# Fitting a nanobody to a helical DUF2624 domain

The target is a DUF2624 domain-containing protein from Bacillaceae; the chain used may be one domain of it.

Target sequence: MNFIMQQLINQKINSISKEEFLQLAEKQGYPLTSQQADSVLRILRQQTINVGNKKQVEAIINQLTNETDSYVSTTVSQLFQKYSHML

Starting nanobody: EVQLVESGGGLVQPGGSLRLSCAASGSGFSEAVLAWYRQAPGKGRELVAGISNNGNTDYADSVKGRFTISRDNAKNTLYLQMNSLRPEDTAVYYCAFFLFDILNPKETEYWGQGTLVTVSS

Every effect on binding described here comes from a computed interface score and every structure is a model, so nothing was measured and whether any design really binds is unknown. Residues are numbered sequentially along each chain as shown, not by an antibody scheme. "The parent" is the best design so far, from which the next one is made.

## The edges of the paratope: positions 31, 58 and 104

The first design carried two replacements, E31K in CDR1 and N104I in CDR3. In the parent, E31 made a hydrogen bond to the target's Q11 through its backbone, and N104 made one to the target's K27. The predicted effect was neutral, so the starting nanobody remained the parent. K31 kept the bond to Q11, as might be expected of a contact that does not use the side chain. I104 had no lasting contact with the target. Losing the bond to K27 therefore cost little in the prediction, unless E31K made up for it.

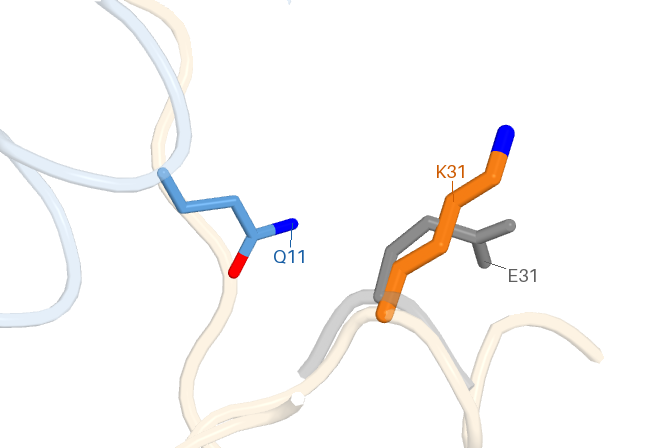
E31K beside the target's Q11, with the old side chain in gray, the new one in orange and the target's residues in blue. Each close-up shows one of several predicted models, with close polar atoms joined by dashes; the text follows the consensus of the predictions, so the two can differ.

Next came a single replacement in CDR2, D58K. The parent's D58 lay against F3, an aromatic residue on a target helix. Again the predicted effect was close to zero, and the parent was kept. K58 rested on F3 just as D58 had. The swap reversed the charge, yet contact with an uncharged ring probably depends little on charge.

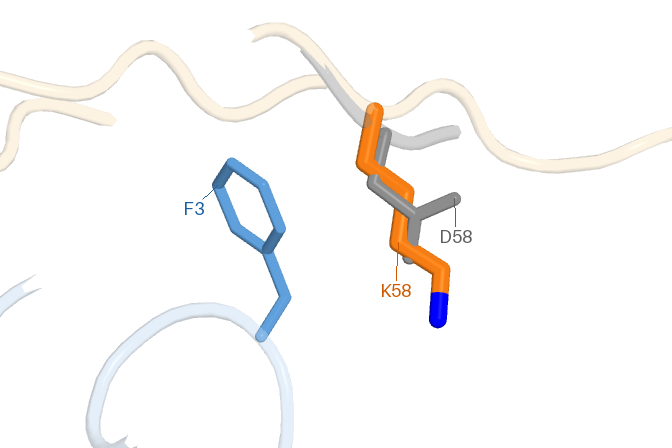
D58K at the target's F3.

The next design paired I51W in CDR2 with N104W in CDR3. I51 had only grazed the target's F3, while N104 held its hydrogen bond to K27. The predicted effect was strongly negative, and the parent stayed in place. The model no longer settled on a reliable placement, so no new contacts can be read for either tryptophan. Tryptophan is the bulkiest side chain, and two at once may simply not have fitted; which one did the harm cannot be told.

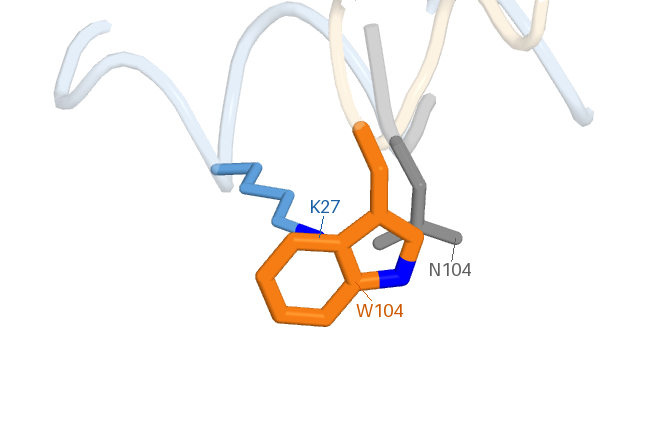
N104W near the target's K27.

V33I in CDR1 was then combined with D58N in CDR2. V33 sat against I4, Q7 and L8 of the target, and D58 against F3. This pair, too, had a strongly negative predicted effect and was not carried forward. The modelled complex lost its definition, leaving no trustworthy contacts at either position. Isoleucine is slightly larger than valine, which could matter in a close fit, but the pair does not separate that from the change at 58.

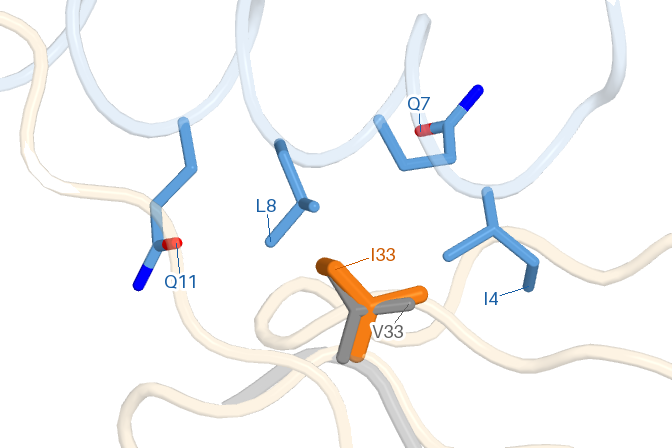
V33I with the target's I4, Q7, L8 and Q11.

Two CDR3 replacements followed, L99I and N104H. L99 made slight contact with the target's L8, and N104 was hydrogen-bonded to K27. No real change was predicted, and the parent was retained. I99 touched L8 as lightly as L99 had, and H104 kept only a glancing contact with K27. Leucine and isoleucine are equally greasy and alike in size, which fits the quiet result at 99.

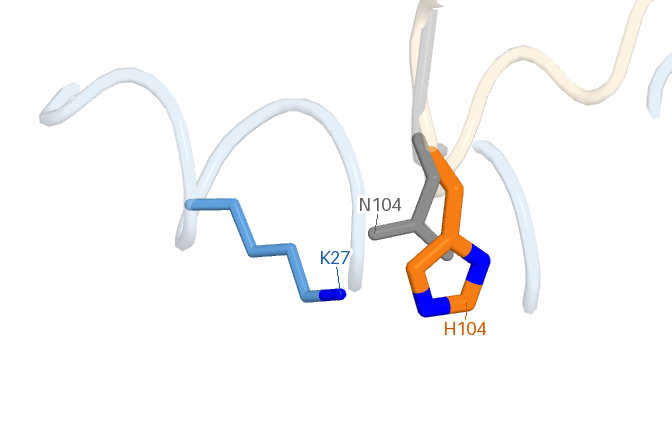
N104H beside the target's K27.

S52I in CDR2 was tried together with N104D in CDR3. The parent's S52 rested on the target's Q7, and N104 bonded to K27. Here the predicted effect was negative by a wide margin, and the parent was unchanged. With the pose no longer dependable, the contacts of I52 and D104 are unknown. An acidic residue near a lysine would usually be expected to help, so charge at 104 does not explain the loss. The bulkier, greasy side chain at 52 is a possible cause, though not an isolated one.

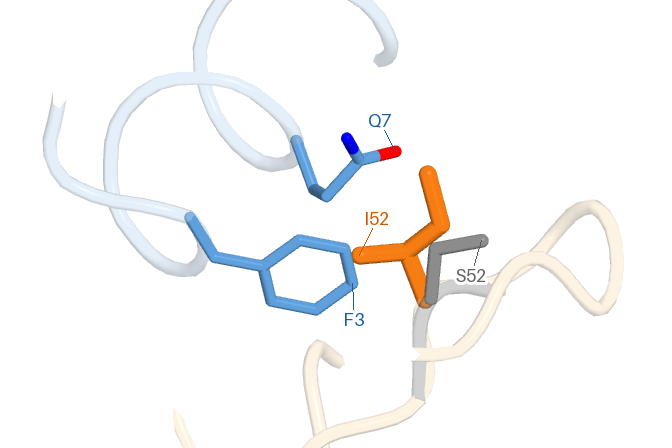
S52I near the target's F3 and Q7, with the variant laid onto the earlier design's pose.

## Beneath the loops: positions 50, 98 and 99

In the next design, G50Y in CDR2 accompanied L99Y in CDR3. G50 just reached the target's F3, and L99 just reached L8. The predicted effect was plainly negative, and the parent held its place. Neither tyrosine could be placed with confidence. Glycine has no side chain, so a large ring at 50 needs room that may not exist; the second tyrosine leaves this unproven.

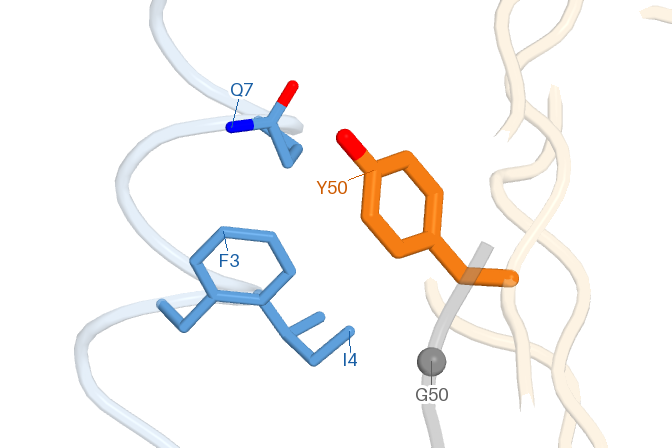
G50Y with the target's F3, I4 and Q7.

G50 was replaced again, this time by serine, and F98S in CDR3 came with it. F98 covered I4 and L8 of the target, while G50 had its slight contact with F3. A negative effect was predicted, and the design was set aside. S50 lightly touched F3 and I4, and N53 gained a backbone hydrogen bond to Q11, but S98 kept only L8. The likeliest reason is that small, polar serine covers less greasy surface than phenylalanine, although G50S cannot be excluded.

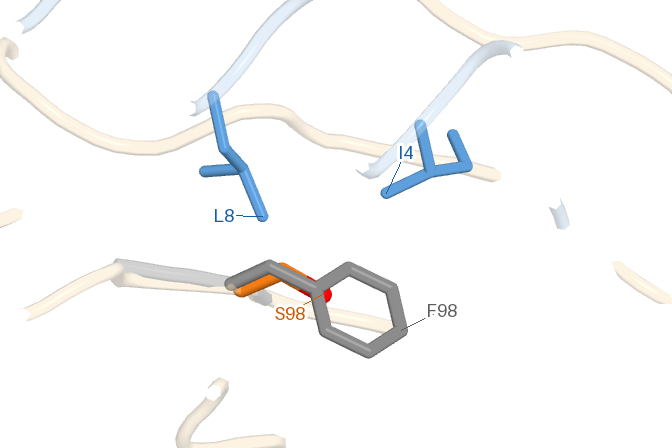
F98S with the target's I4 and L8.

## Either side of the helix: positions 58 and 107

D58G was tested alone, removing the side chain that lay on the target's F3. The predicted effect was negative, and the parent did not change. The model gave no dependable position for the altered loop. With no other edit present, the drop belongs to this replacement. Glycine offers nothing to cover F3 and also makes a backbone more flexible.

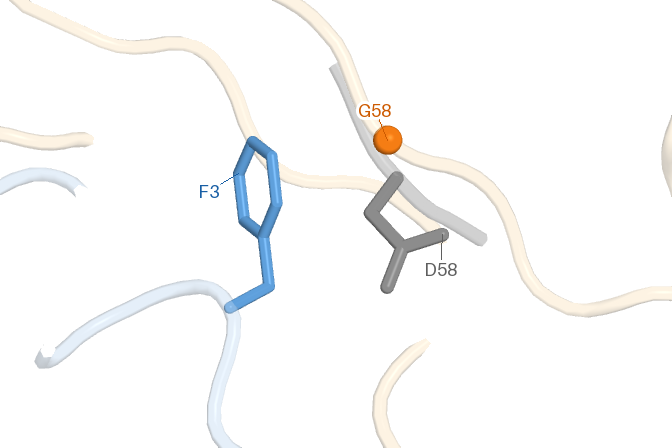
D58G at the target's F3.

The following design joined D58F in CDR2 to E107D in CDR3. D58 lay on F3 and E107 on M5, both on the target. Prediction put this pair below the parent, which was kept. F58 still rested on F3, but D107 only brushed M5. Aspartate is one carbon shorter than glutamate, which may explain the weaker contact at 107. The result also shows that touching F3 was not enough to secure a good prediction.

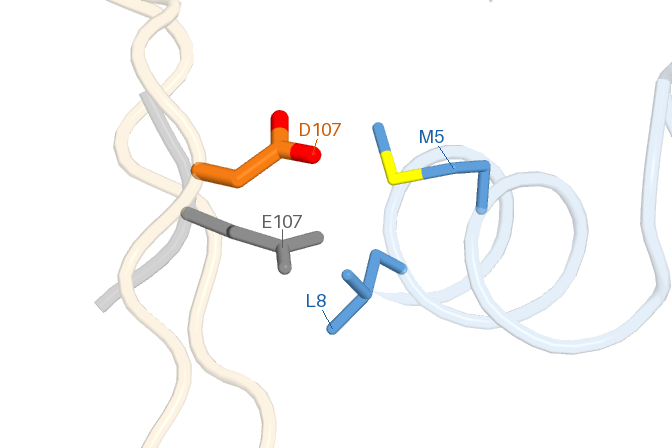
E107D with the target's M5 and L8.

Position 107 was then changed alone, by E107L. The parent's E107 sat against the target's M5. This time the predicted effect was positive, and the design became the new parent. L107 reached both M1 and M5. A greasy side chain probably suits two methionines better than a charged one does, and since nothing else was altered, the gain can be assigned to this replacement.

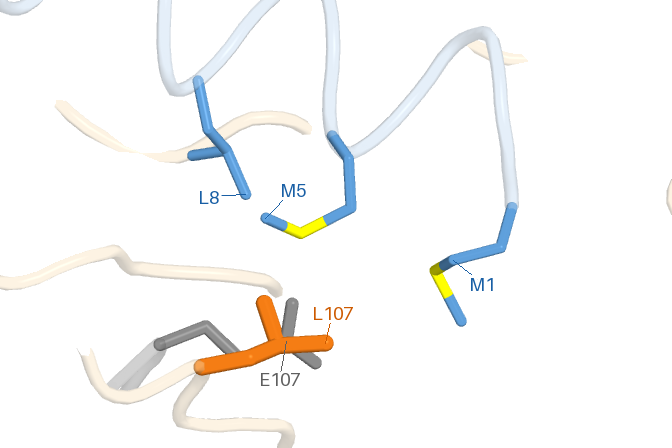
E107L with the target's M1, M5 and L8.

From this new parent, V33L in CDR1 was combined with L107Q in CDR3. V33 contacted I4, Q7 and L8 of the target, and L107 contacted M1 and M5. The predicted effect was strongly negative, so the parent with L107 stayed. The modelled interface was too uncertain for contacts to be assigned. Glutamine is polar and would be expected to suit the methionines less well than leucine, but V33L may have contributed as much.

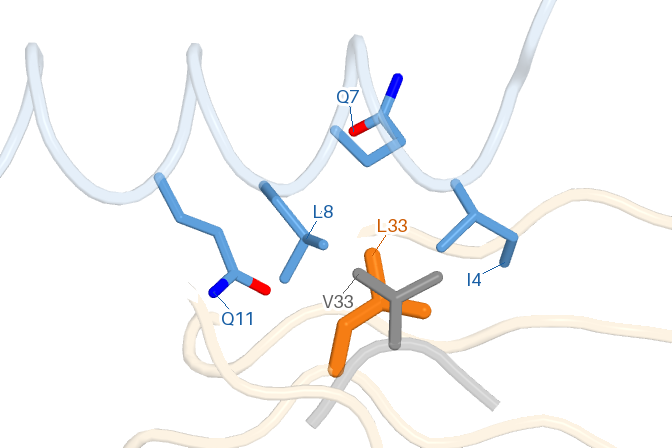
V33L with the target's I4, Q7, L8 and Q11.

## Around F3, I4 and Q7: positions 33, 50, 56 and 98

Two aromatic replacements in CDR2 came next, G50F and N56Y. G50 skimmed the target's F3, and N56 made a hydrogen bond to Q7. The predicted effect was negative, and the parent was retained. F50 now touched F3, I4 and Q7, and Y56 lay against Q7. In exchange, D58 came away from F3 and L107 from M1. The two added rings may have pushed the loops off their earlier contacts, so new contact in one place did not pay for losses in others.

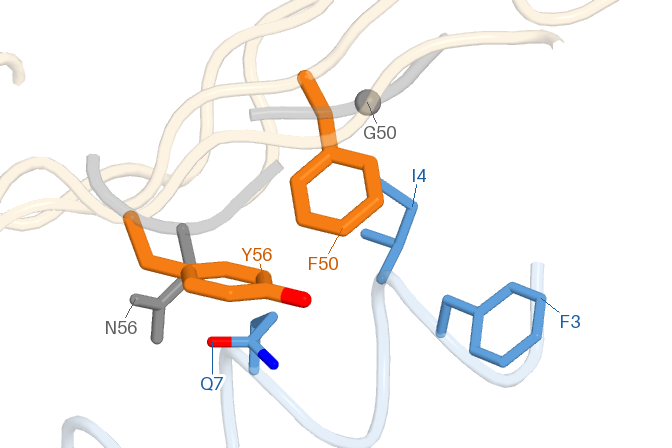
G50F and N56Y with the target's F3, I4 and Q7.

V33L returned, paired now with F98H in CDR3. V33 rested on I4, Q7 and L8, and F98 on M1 and I4 of the target. The design was predicted to bind less well than the parent, which was kept. L33 held all of its predecessor's contacts and added F3; H98 touched I4 and L8 but not M1, and L107 also lost M1. Histidine is more polar than phenylalanine, a plausible handicap on a greasy surface, but V33L could share the blame.

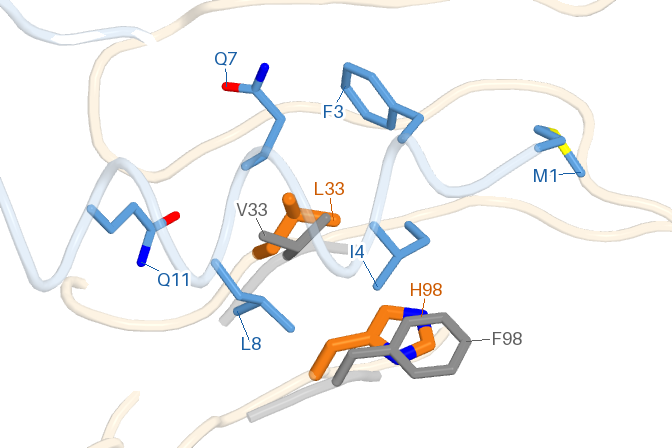
V33L and F98H with the target's M1, F3, I4, Q7, L8 and Q11.

## The CDR3 aromatic: positions 100 and 105

D58K reappeared, now alongside F100W in CDR3. D58 lay on F3, while F100 covered M5, L8, I9 and M86 of the target. A positive effect was predicted, and this design became the parent. K58 stayed on F3. W100 kept all of F100's contacts and added K12 and Y83, and I102 gained I16. Tryptophan's larger aromatic surface probably accounts for the wider contact, but the share owed to D58K is unknown, even though that replacement had been neutral in the starting nanobody.

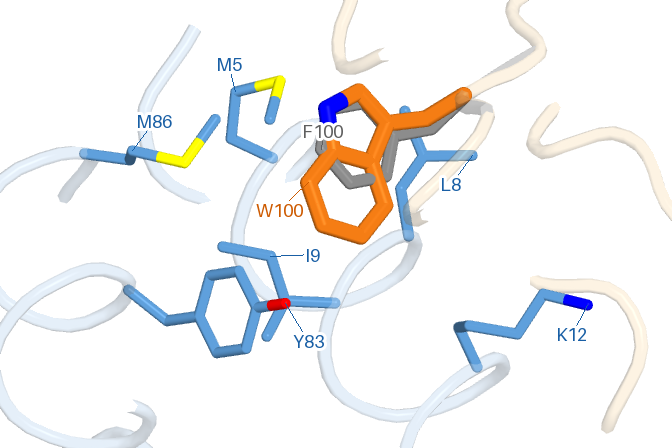
F100W with the target's M5, L8, I9, K12, Y83 and M86.

The next design reversed that change, with W100F, and added P105A nearby in CDR3. W100 touched M5, L8, I9, K12, Y83 and M86 of the target, whereas P105 had no lasting contact. The predicted effect was positive once more, and the design, with K58 and L107 still in it, became the parent. F100 let go of K12 but kept the other five residues. A105 met M86, F98 gained M1, and I102 exchanged its contact with I16 for a backbone hydrogen bond to Y83. Alanine is smaller and less rigid than proline, which may have let the loop settle, but the two replacements were not tested apart.

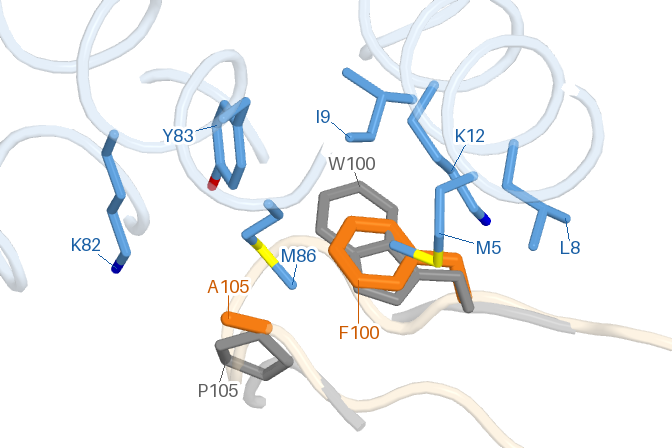
W100F and P105A with the target's M5, L8, I9, K12, K82, Y83 and M86.

## The center of CDR1: position 33

V33I was now made alone. V33 lay against I4, Q7 and L8 of the target. The predicted effect was negative, and the parent was kept. I33 touched the same three residues, yet N56 lost its hydrogen bond to Q7 and F98 lost M1. One extra carbon may have been enough to disturb the neighbors in a snug fit; the direct contacts of residue 33 do not explain the drop.

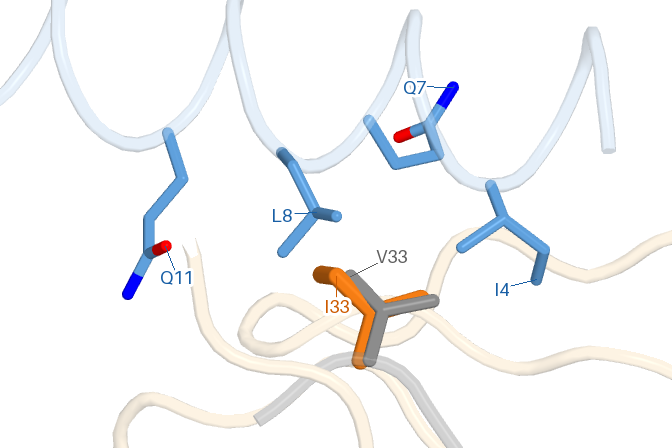
V33I with the target's I4, Q7, L8 and Q11.

V33R in CDR1 was then joined to L103P in CDR3. V33 had its usual contacts with I4, Q7 and L8, while L103 covered Q23 and L24 and made a backbone hydrogen bond to K27. The predicted effect was strongly negative, and the parent stood. The nanobody took up a different pose. In it, R33 bonded to N2 and to the backbone of M86 and lay against M5 and M86, while P103 had no steady contact. A long, charged side chain is a poor substitute for a small, greasy one between I4 and L8, though L103P may have added to the shift.

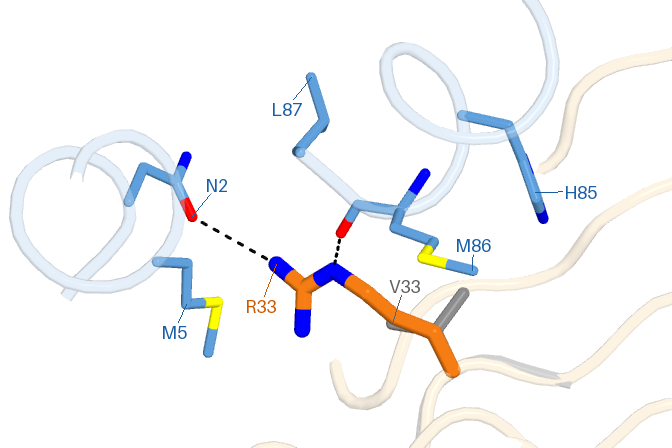
V33R with the target's N2, M5, H85, M86 and L87, with the old binder laid onto the new pose.

## The best design

The overall best was the design that brought in W100F and P105A. It differs from the starting nanobody by D58K, P105A and E107L, since position 100 had returned to phenylalanine. Against the start, its predicted effect was strongly positive, and its modelled interface is moderately confident.

Best nanobody: EVQLVESGGGLVQPGGSLRLSCAASGSGFSEAVLAWYRQAPGKGRELVAGISNNGNTKYADSVKGRFTISRDNAKNTLYLQMNSLRPEDTAVYYCAFFLFDILNAKLTEYWGQGTLVTVSS

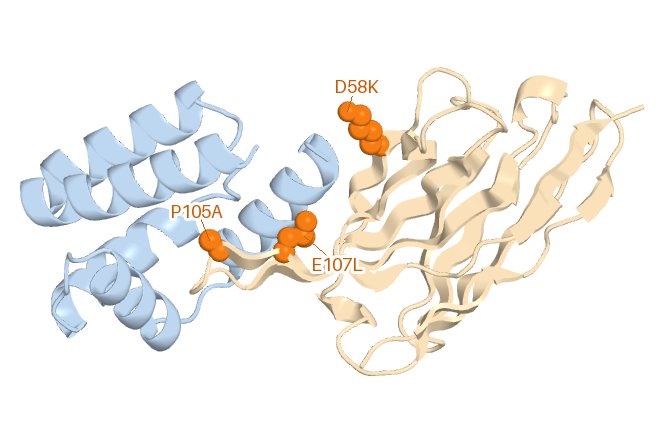
The whole final complex, with the target in pale blue, the binder in pale orange and the side chains that differ from the start as orange spheres.

## What this target wants from a binder

The predictions favor a greasy, closely fitted surface against the target's helices, with a few hydrogen bonds around it. The clearest gain came at binder position 107, where leucine against M1 and M5 outdid glutamate. Aspartate and glutamine did poorly there, though each came with a second replacement.

Position 33 favors valine. Isoleucine alone was unfavorable, and leucine and arginine appeared only in unfavorable pairs, so larger side chains are best avoided. Position 100 favors a large aromatic facing M5, L8, I9 and M86. Phenylalanine and tryptophan both appeared in successful designs, and no direct comparison ranks them. Phenylalanine also looks preferable at 98, where serine and histidine both accompanied losses, and glycine at 50, where serine, phenylalanine and tyrosine did. None of those changes was tested alone.

Position 58 needs a side chain that can cover F3. Aspartate and lysine were equivalent in the starting nanobody, while glycine alone was worse. At 105, alanine is a reasonable choice, with its own contribution unproven.

The hydrogen bonds are less clear-cut. N104 reaches K27 in the best design, yet isoleucine and histidine were tolerated there in pairs. Backbone bonds from 31 to Q11, 102 to Y83 and 103 to K27 are worth preserving, which argues for caution with proline at 103. Above all, the predictions advise against judging a replacement by its own contacts alone: several kept or widened them while the design as a whole fared worse.